The target is a phosphodiester glycosidase domain-containing protein. Its site consists mostly of loops, with a few strand residues alongside, and the binder is a 124-residue nanobody. All structures and outcomes described here come from a model's predictions rather than from experiments.

Target sequence: MRRALLFLALTACLNACTPIQALEVSTPVWGGSSYTVTTLDISRDALKLYWKNPQTGQPFLRFQTLRTYLAGRGETLLFATNSGIYTPQFAPLGLHVEGGKNLTRLNNARSGPGGGNFALRPNGVFWIQGSKAGIMETDAYRDSDLTPDYAAQSGPLLVSGGQIHPEFNEGSTSFKLRSGVGVCKGGPGGKMLVKFAISASPVNFYTFATFFRDALGCPDALYLDGSISALYTPDLGDGQWVNFAGMWAVTSKR

Starting nanobody: EVQLVESGGGLVQPGGSLTLSCAASGFIDNVIVMAWYRQAPGKKRELVAGILSSGNTAYMDSVKGRFTISRDNAKNSVYLQMNSLRAEDTAVYYCATSKKFPLHPDSVKAYDLWGQGTLVTVSS

Here is the predicted structure of the unmutated complex.
Amino acid sequence: MRRALLFLALTACLNACTPIQALEVSTPVWGGSSYTVTTLDISRDALKLYWKNPQTGQPFLRFQTLRTYLAGRGETLLFATNSGIYTPQFAPLGLHVEGGKNLTRLNNARSGPGGGNFALRPNGVFWIQGSKAGIMETDAYRDSDLTPDYAAQSGPLLVSGGQIHPEFNEGSTSFKLRSGVGVCKGGPGGKMLVKFAISASPVNFYTFATFFRDALGCPDALYLDGSISALYTPDLGDGQWVNFAGMWAVTSKR
Amino acid sequence: EVQLVESGGGLVQPGGSLTLSCAASGFIDNVIVMAWYRQAPGKKRELVAGILSSGNTAYMDSVKGRFTISRDNAKNSVYLQMNSLRAEDTAVYYCATSKKFPLHPDSVKAYDLWGQGTLVTVSS
Repeated sequence: MRRALLFLALTACLNACTPIQALEVSTPVWGGSSYTVTTLDISRDALKLYWKNPQTGQPFLRFQTLRTYLAGRGETLLFATNSGIYTPQFAPLGLHVEGGKNLTRLNNARSGPGGGNFALRPNGVFWIQGSKAGIMETDAYRDSDLTPDYAAQSGPLLVSGGQIHPEFNEGSTSFKLRSGVGVCKGGPGGKMLVKFAISASPVNFYTFATFFRDALGCPDALYLDGSISALYTPDLGDGQWVNFAGMWAVTSKR
Repeated sequence: EVQLVESGGGLVQPGGSLTLSCAASGFIDNVIVMAWYRQAPGKKRELVAGILSSGNTAYMDSVKGRFTISRDNAKNSVYLQMNSLRAEDTAVYYCATSKKFPLHPDSVKAYDLWGQGTLVTVSS
């Protein structure tokens, strides 16, 4: 029985050449809170960034609109989430890169009174270039020669080089629903993985950052938003609590 | 043991209005979401409207513009104002709450606590 399954699996892999991981979704518990985690391998999963519908010139706003657009192009939406903090007019607050083009500029402003979470330096950029992904602090990104295919600026950084953001207080009572992205260890052959996480309960920044660093094994992680804890998968459907500006999405061709 | 109790159901003519109310029999802290579901005979339970503690709302398409959900966070009470009622709105309406954020507004299994229901009948 076991040997027959191994032979069938080997034959199927040779003949089909299909991706092994469709999308891994897990619900780990950390520090008394649960999270929904989507794990991606950028060498196999087509992670892209969307904002405006090319057909209308308007932001997609909702997963349903993006899914319908993609279906018209022969693509299936497998995953979508918010790409970061945005303006009331549904525009990215900082850098937004699609197809190698900077649609909005890197925001170099330093934090001051009333700057919100985005302005709580250090902040950073999550980027995709070829089969690689990374998170860079904003000044490091500005000074780099990186030319990503997709990138979105957000903040604060949760973890940078294994270090929790210096402004996070373990005893903070600022509890929010939170979403973030990490570049994490544990891929096949030592590859880094991309993990998106949404808290199911209010958590403070420190707990959320330790979740990425210690539970998920992510030396780098970036905050996306506290008011958006939405995830599209085919099983969950189009339901959505809030509109978004930019969206990270995984697609496949039919 | 805390219970959710719905009220405000009844018989109403097409085009009429009703307000549903739901109150907890005791205190529940950290309620993230409150929702109204409905179930017509022979059909599965479906989301009508949901509201987060932040005030964000979701509605099923067939009730948008006709129904309004609201909540009183201090009392953990949730309300459904139903206007322009139609025969297809006839159902038992259930109140539900959760201390956890449901990723999808219409995820029945995400709700921790359910009321017993109140019948709404729309008939001429």

Numbering is sequential along each chain, not by an antibody scheme. At the start, target W241 is surrounded by binder V33 in CDR1, L52 and A58 in CDR2, and F101, P102 and P105 in CDR3. Each variant is built on the best design so far, the incumbent, and compared with it.

Within the binder, the CDR2 mutations G50->N and I51->Y together decrease predicted affinity. Both original residues only graze target W241, and the variant cannot be placed reliably on the target. Larger side chains may crowd the loop, but neither mutation is tested alone. Both are dropped.

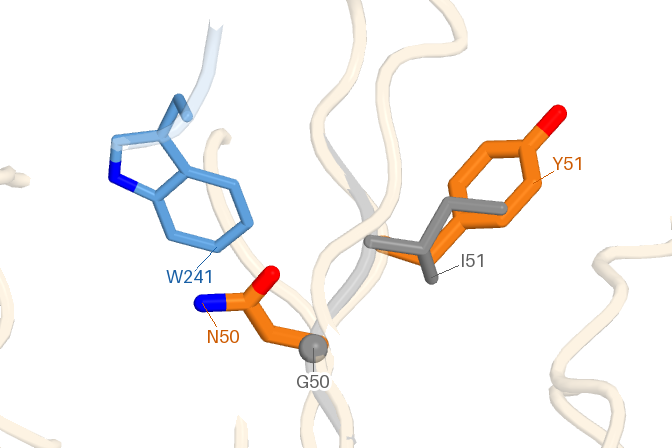
G50->N and I51->Y laid onto the incumbent's pose, with old side chains gray, new ones orange and target W241 blue. In every panel, a dashed line is a polar contact in that particular model; the description keeps to bonds found in a majority of the models.

The combination of V31->I and M34->S in CDR1 with H104->G in CDR3 is computed to be affinity-reducing. Binder V31 and M34 make no lasting target contact, whereas H104 hydrogen-bonds to the backbone of target L236 and G239. Glycine has no side chain to replace those bonds, a plausible cost, though the new pose is uncertain. The incumbent stays.

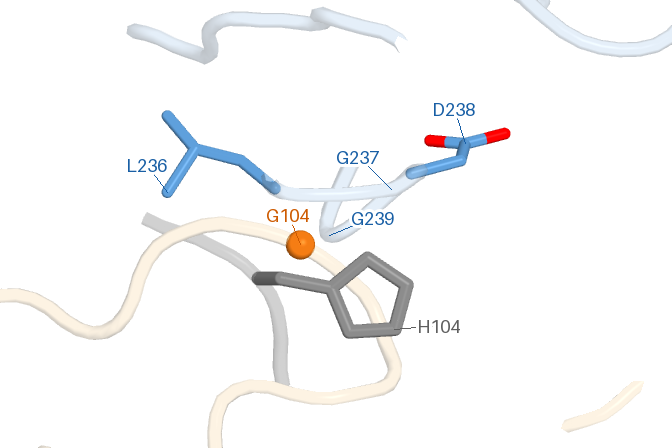
H104->G beside target L236, G237, D238 and G239.

With G50->R and F101->W in place, modelled binding is weaker than for the incumbent. Binder F101 rests against target L177, A200, S229 and W241 and shares a backbone hydrogen bond with A200. Both mutations add bulk near target W241, which may explain why no dependable pose emerges. Neither is kept.

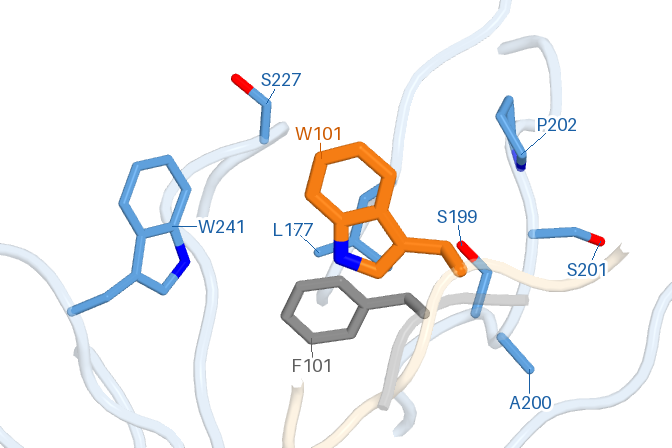
F101->W among target residues including L177, A200 and W241.

The interaction made by the G50->F, P102->I and H104->I variant is predicted to lose strength. Binder P102 lies against target W241 and hydrogen-bonds to it through the backbone. Isoleucine lacks both proline's rigidity and histidine's hydrogen-bonding groups, but with the pose unresolved, the cause stays open. The set is discarded.

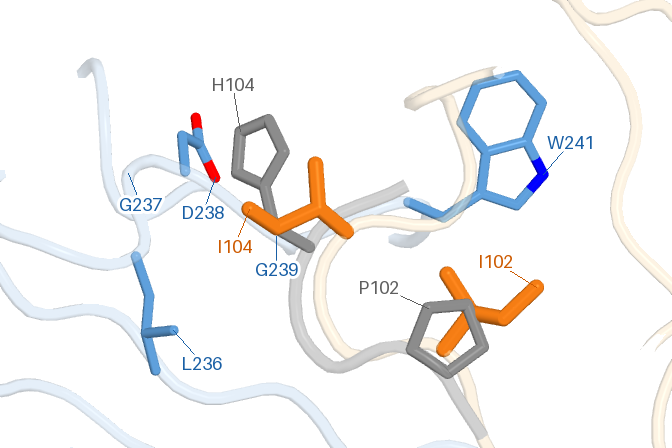
P102->I and H104->I with target L236, G239 and W241.

Binding under I32->W is expected to be impaired. In CDR1, I32 makes a nonpolar contact with target P202, while the tryptophan variant finds no convincing fit. Since this mutation comes alone, the loss belongs to it, perhaps because the large ring system fits poorly there. Isoleucine remains.

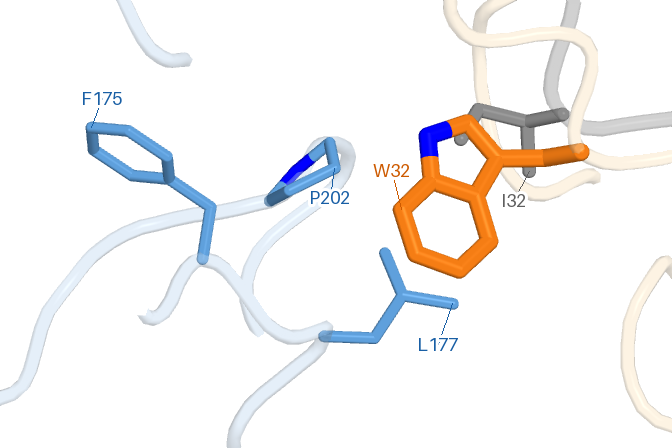
I32->W near target F175, L177 and P202.

Per the model, N56->E probably leaves affinity about the same. This CDR2 asparagine leans on target V242, whereas glutamate only brushes target S227 and I228. Losing that contact at no clear cost suggests a tolerant position, but the incumbent is unchanged.

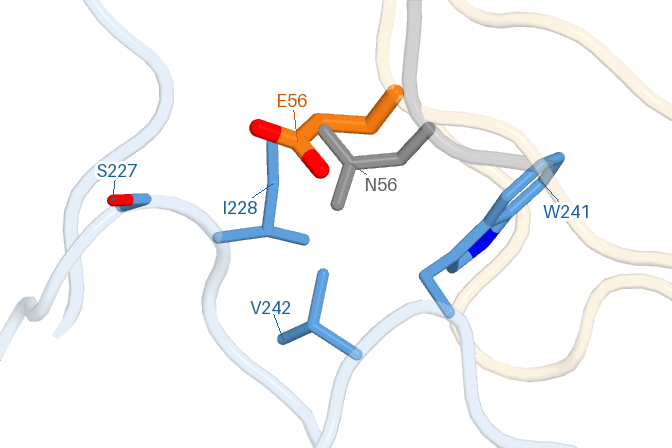
N56->E with target S227, I228, W241 and V242.

Within CDR3, F101->Y and P105->L decrease the computed affinity. Tyrosine adds a hydroxyl to a ring already closely surrounded, and leucine replaces a proline lying along target G239, Q240 and W241. Either could disturb the loop, and the variant's placement is too doubtful to tell which. Both are set aside.

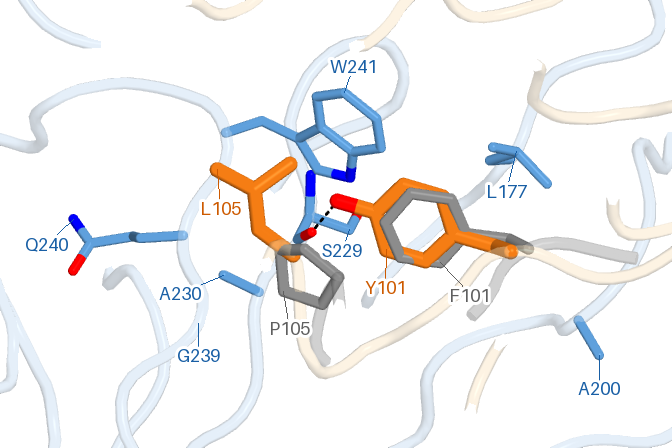
F101->Y and P105->L with target L177, A200, Q240 and W241.

For H104->N, the prediction is affinity-enhancing. Asparagine keeps the hydrogen bond to the backbone of target L236 and the packing against G239, while giving up the bond to G239 and the packing against L236 and G237. Fewer contacts can thus accompany a better result, possibly because a compact amide suits this glycine-rich loop. This variant becomes the incumbent.

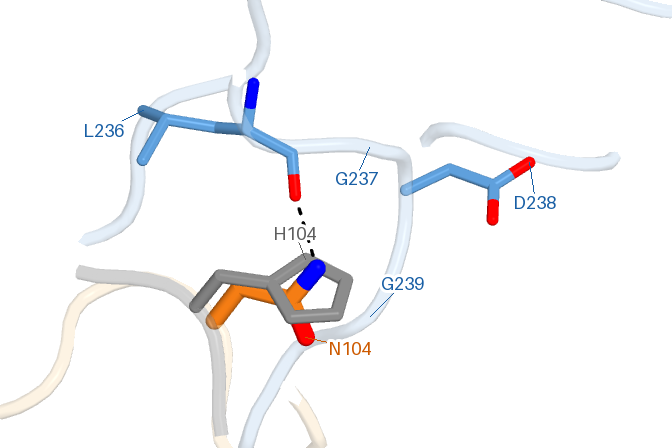
H104->N against the target loop from L236 to G239.

With G50->F, K100->V and L103->S in place, predicted binding is far weaker, and no trustworthy pose is found. Binder K100 only skims target S34 and A200, but L103 nestles among target T36, I198, L231 and L236. A small polar serine seems ill suited to this largely hydrophobic patch, although the other mutations may contribute. None is retained.

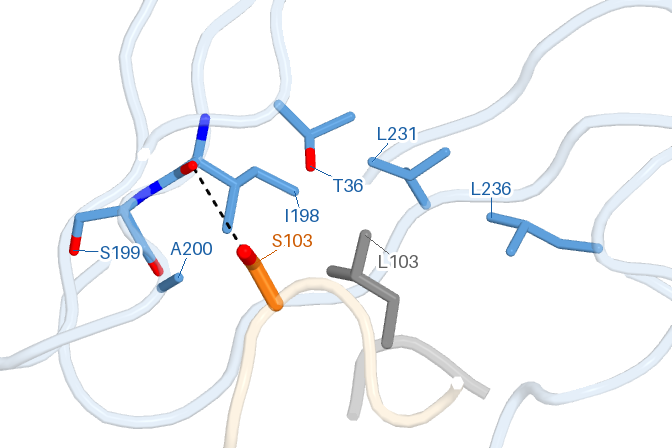
L103->S with target T36, I198, L231 and L236.

The M34->S and N104->H variant loses modelled binding strength against the incumbent. Binder position 34 has no consistent target contact either way. The restored histidine lies against target L236, G237 and G239, hydrogen-bonding to the backbone of G239 instead of L236. This agrees with the earlier preference for asparagine, though M34->S may also matter. Binder M34 and N104 stay.

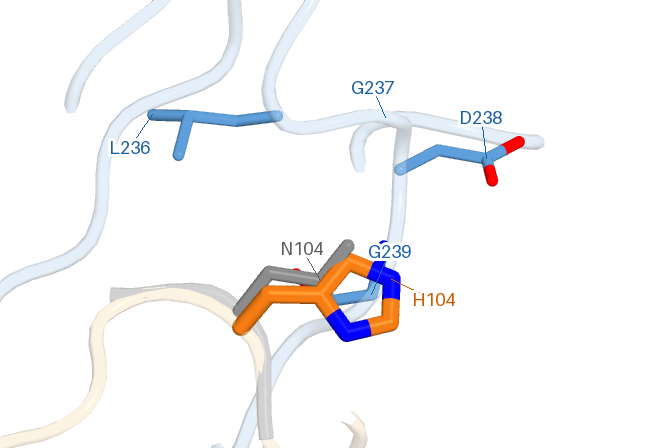
N104->H alongside target L236, G237 and G239.

Under S53->Y and N56->V, both in CDR2, computed binding is improved. Binder S53 has no regular partner, whereas tyrosine reaches target L177 and P202 and hydrogen-bonds to the L177 backbone. Its ring and hydroxyl suit a nonpolar surface with an available backbone group. Valine trades the contact with target V242 for one with I228. The tyrosine looks like the main gain, but it is not isolated, and both mutations are carried forward.

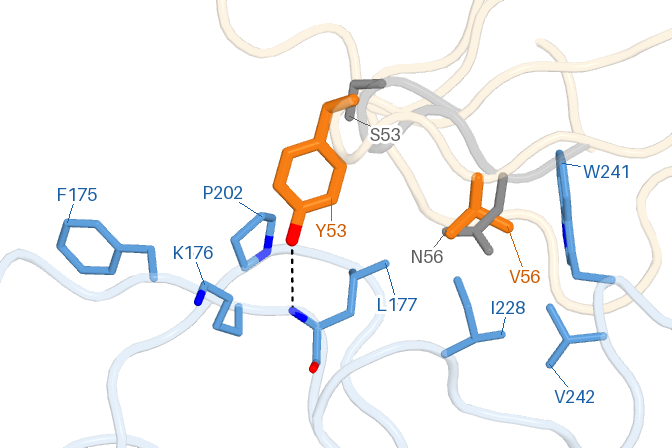
S53->Y and N56->V with target L177, P202, I228 and V242.

According to the model, I32->F, L52->G and D106->S lower affinity sharply. Binder F32 still meets target P202, but G52 retains little of leucine's contact with target W241, and S106 loses a faint contact with target G239. Elsewhere, binder Y53 loses its hydrogen bond to target L177, and binder F101 its packing against target A200, suggesting that the disturbance spreads. The incumbent holds.

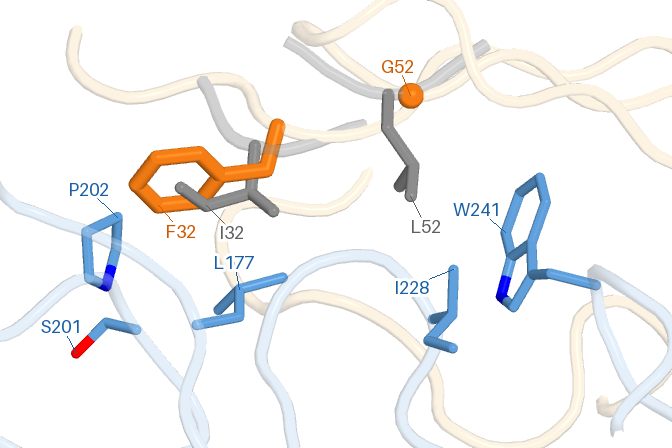
I32->F and L52->G near target L177, P202 and W241.

In CDR2, the A58->L mutation does not appreciably alter predicted affinity. Leucine sits against target W241 as alanine does, while binder F101 exchanges its contact with target S229 for one with I228. The extra bulk appears tolerated without benefit, so alanine stays.

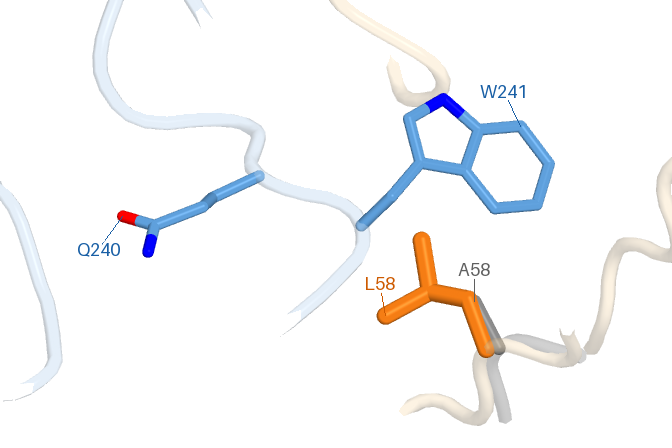
A58->L beside target Q240 and W241.

The CDR3 set F101->N, P102->V and D106->R is modelled as affinity-enhancing. Binder N101 keeps its contacts with target L177 and A200, including the backbone hydrogen bond, but leaves S229 and W241. Binder V102 keeps only the backbone bond to target W241, and R106, like the aspartate, hardly reaches target G239. Packing also disappears between binder L103 and target T36, and between binder P105 and target G239. These contacts do not explain the gain, and all three mutations pass together into the incumbent.

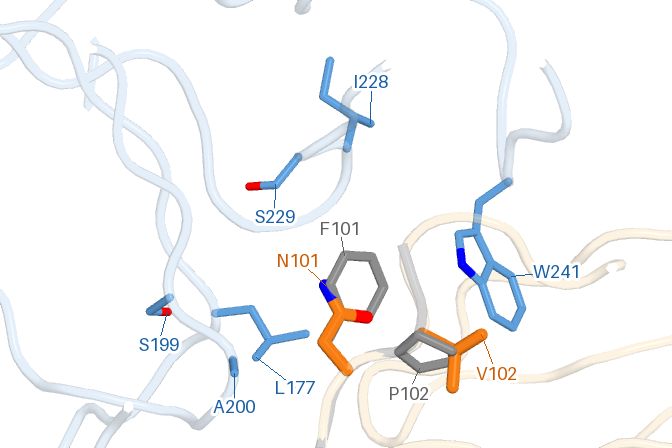
F101->N and P102->V with target L177, A200, S229 and W241.

With G50->N, A58->E and R106->D in place, binding is expected to be far weaker. Glutamate puts a charge where alanine meets target W241, asparagine enlarges a position near that same ring, and aspartate reverses a charge near target G239. The binding geometry is uncertain, so these remain only candidate causes, and the variant is rejected.

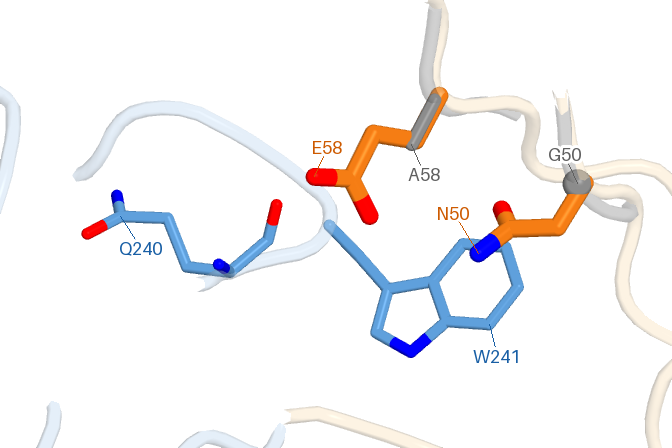
A58->E and G50->N laid onto the incumbent's pose, near target Q240 and W241.

The best design overall carries S53->Y, N56->V, F101->N, P102->V, H104->N and D106->R. It is predicted to bind far better than the start, with a confidently modelled interface.

Final nanobody: EVQLVESGGGLVQPGGSLTLSCAASGFIDNVIVMAWYRQAPGKKRELVAGILYSGVTAYMDSVKGRFTISRDNAKNSVYLQMNSLRAEDTAVYYCATSKKNVLNPRSVKAYDLWGQGTLVTVSS

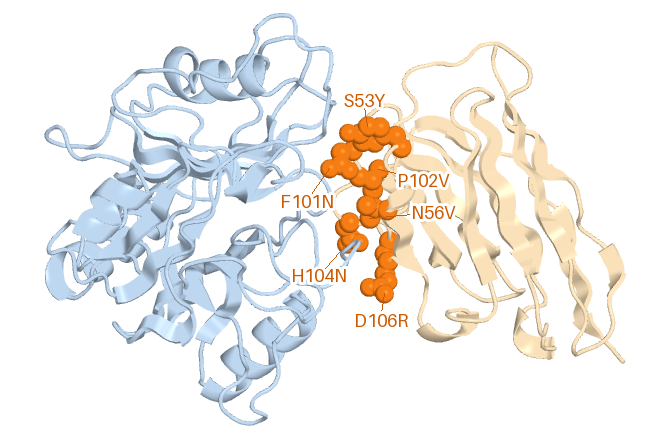
The final complex, with the target pale blue, the binder pale orange and side chains that differ from the start as orange spheres.

The predictions favor a binder that surrounds target W241 with small to medium nonpolar side chains, here V33, L52, V56, A58 and P105. Binder I32 covers target P202, binder L103 occupies the hydrophobic patch of target I198, L231 and L236, and binder K100 rests on target A200. Hydrogen bonds run from binder Y53 to the target L177 backbone, and from binder N104, preferred over histidine, to the target L236 backbone. Binder positions 101 and 102 bond through their own backbones to target A200 and W241, and need not be phenylalanine and proline.

The predictions disfavor tryptophan at binder position 32. Less certainly, since these mutations come only in combinations, they argue against enlarging 101 beyond phenylalanine, stripping the leucines at 52 or 103, or placing an acid at 58. They also favor keeping binder G50: it is never changed alone, but every variant that replaces it fares worse.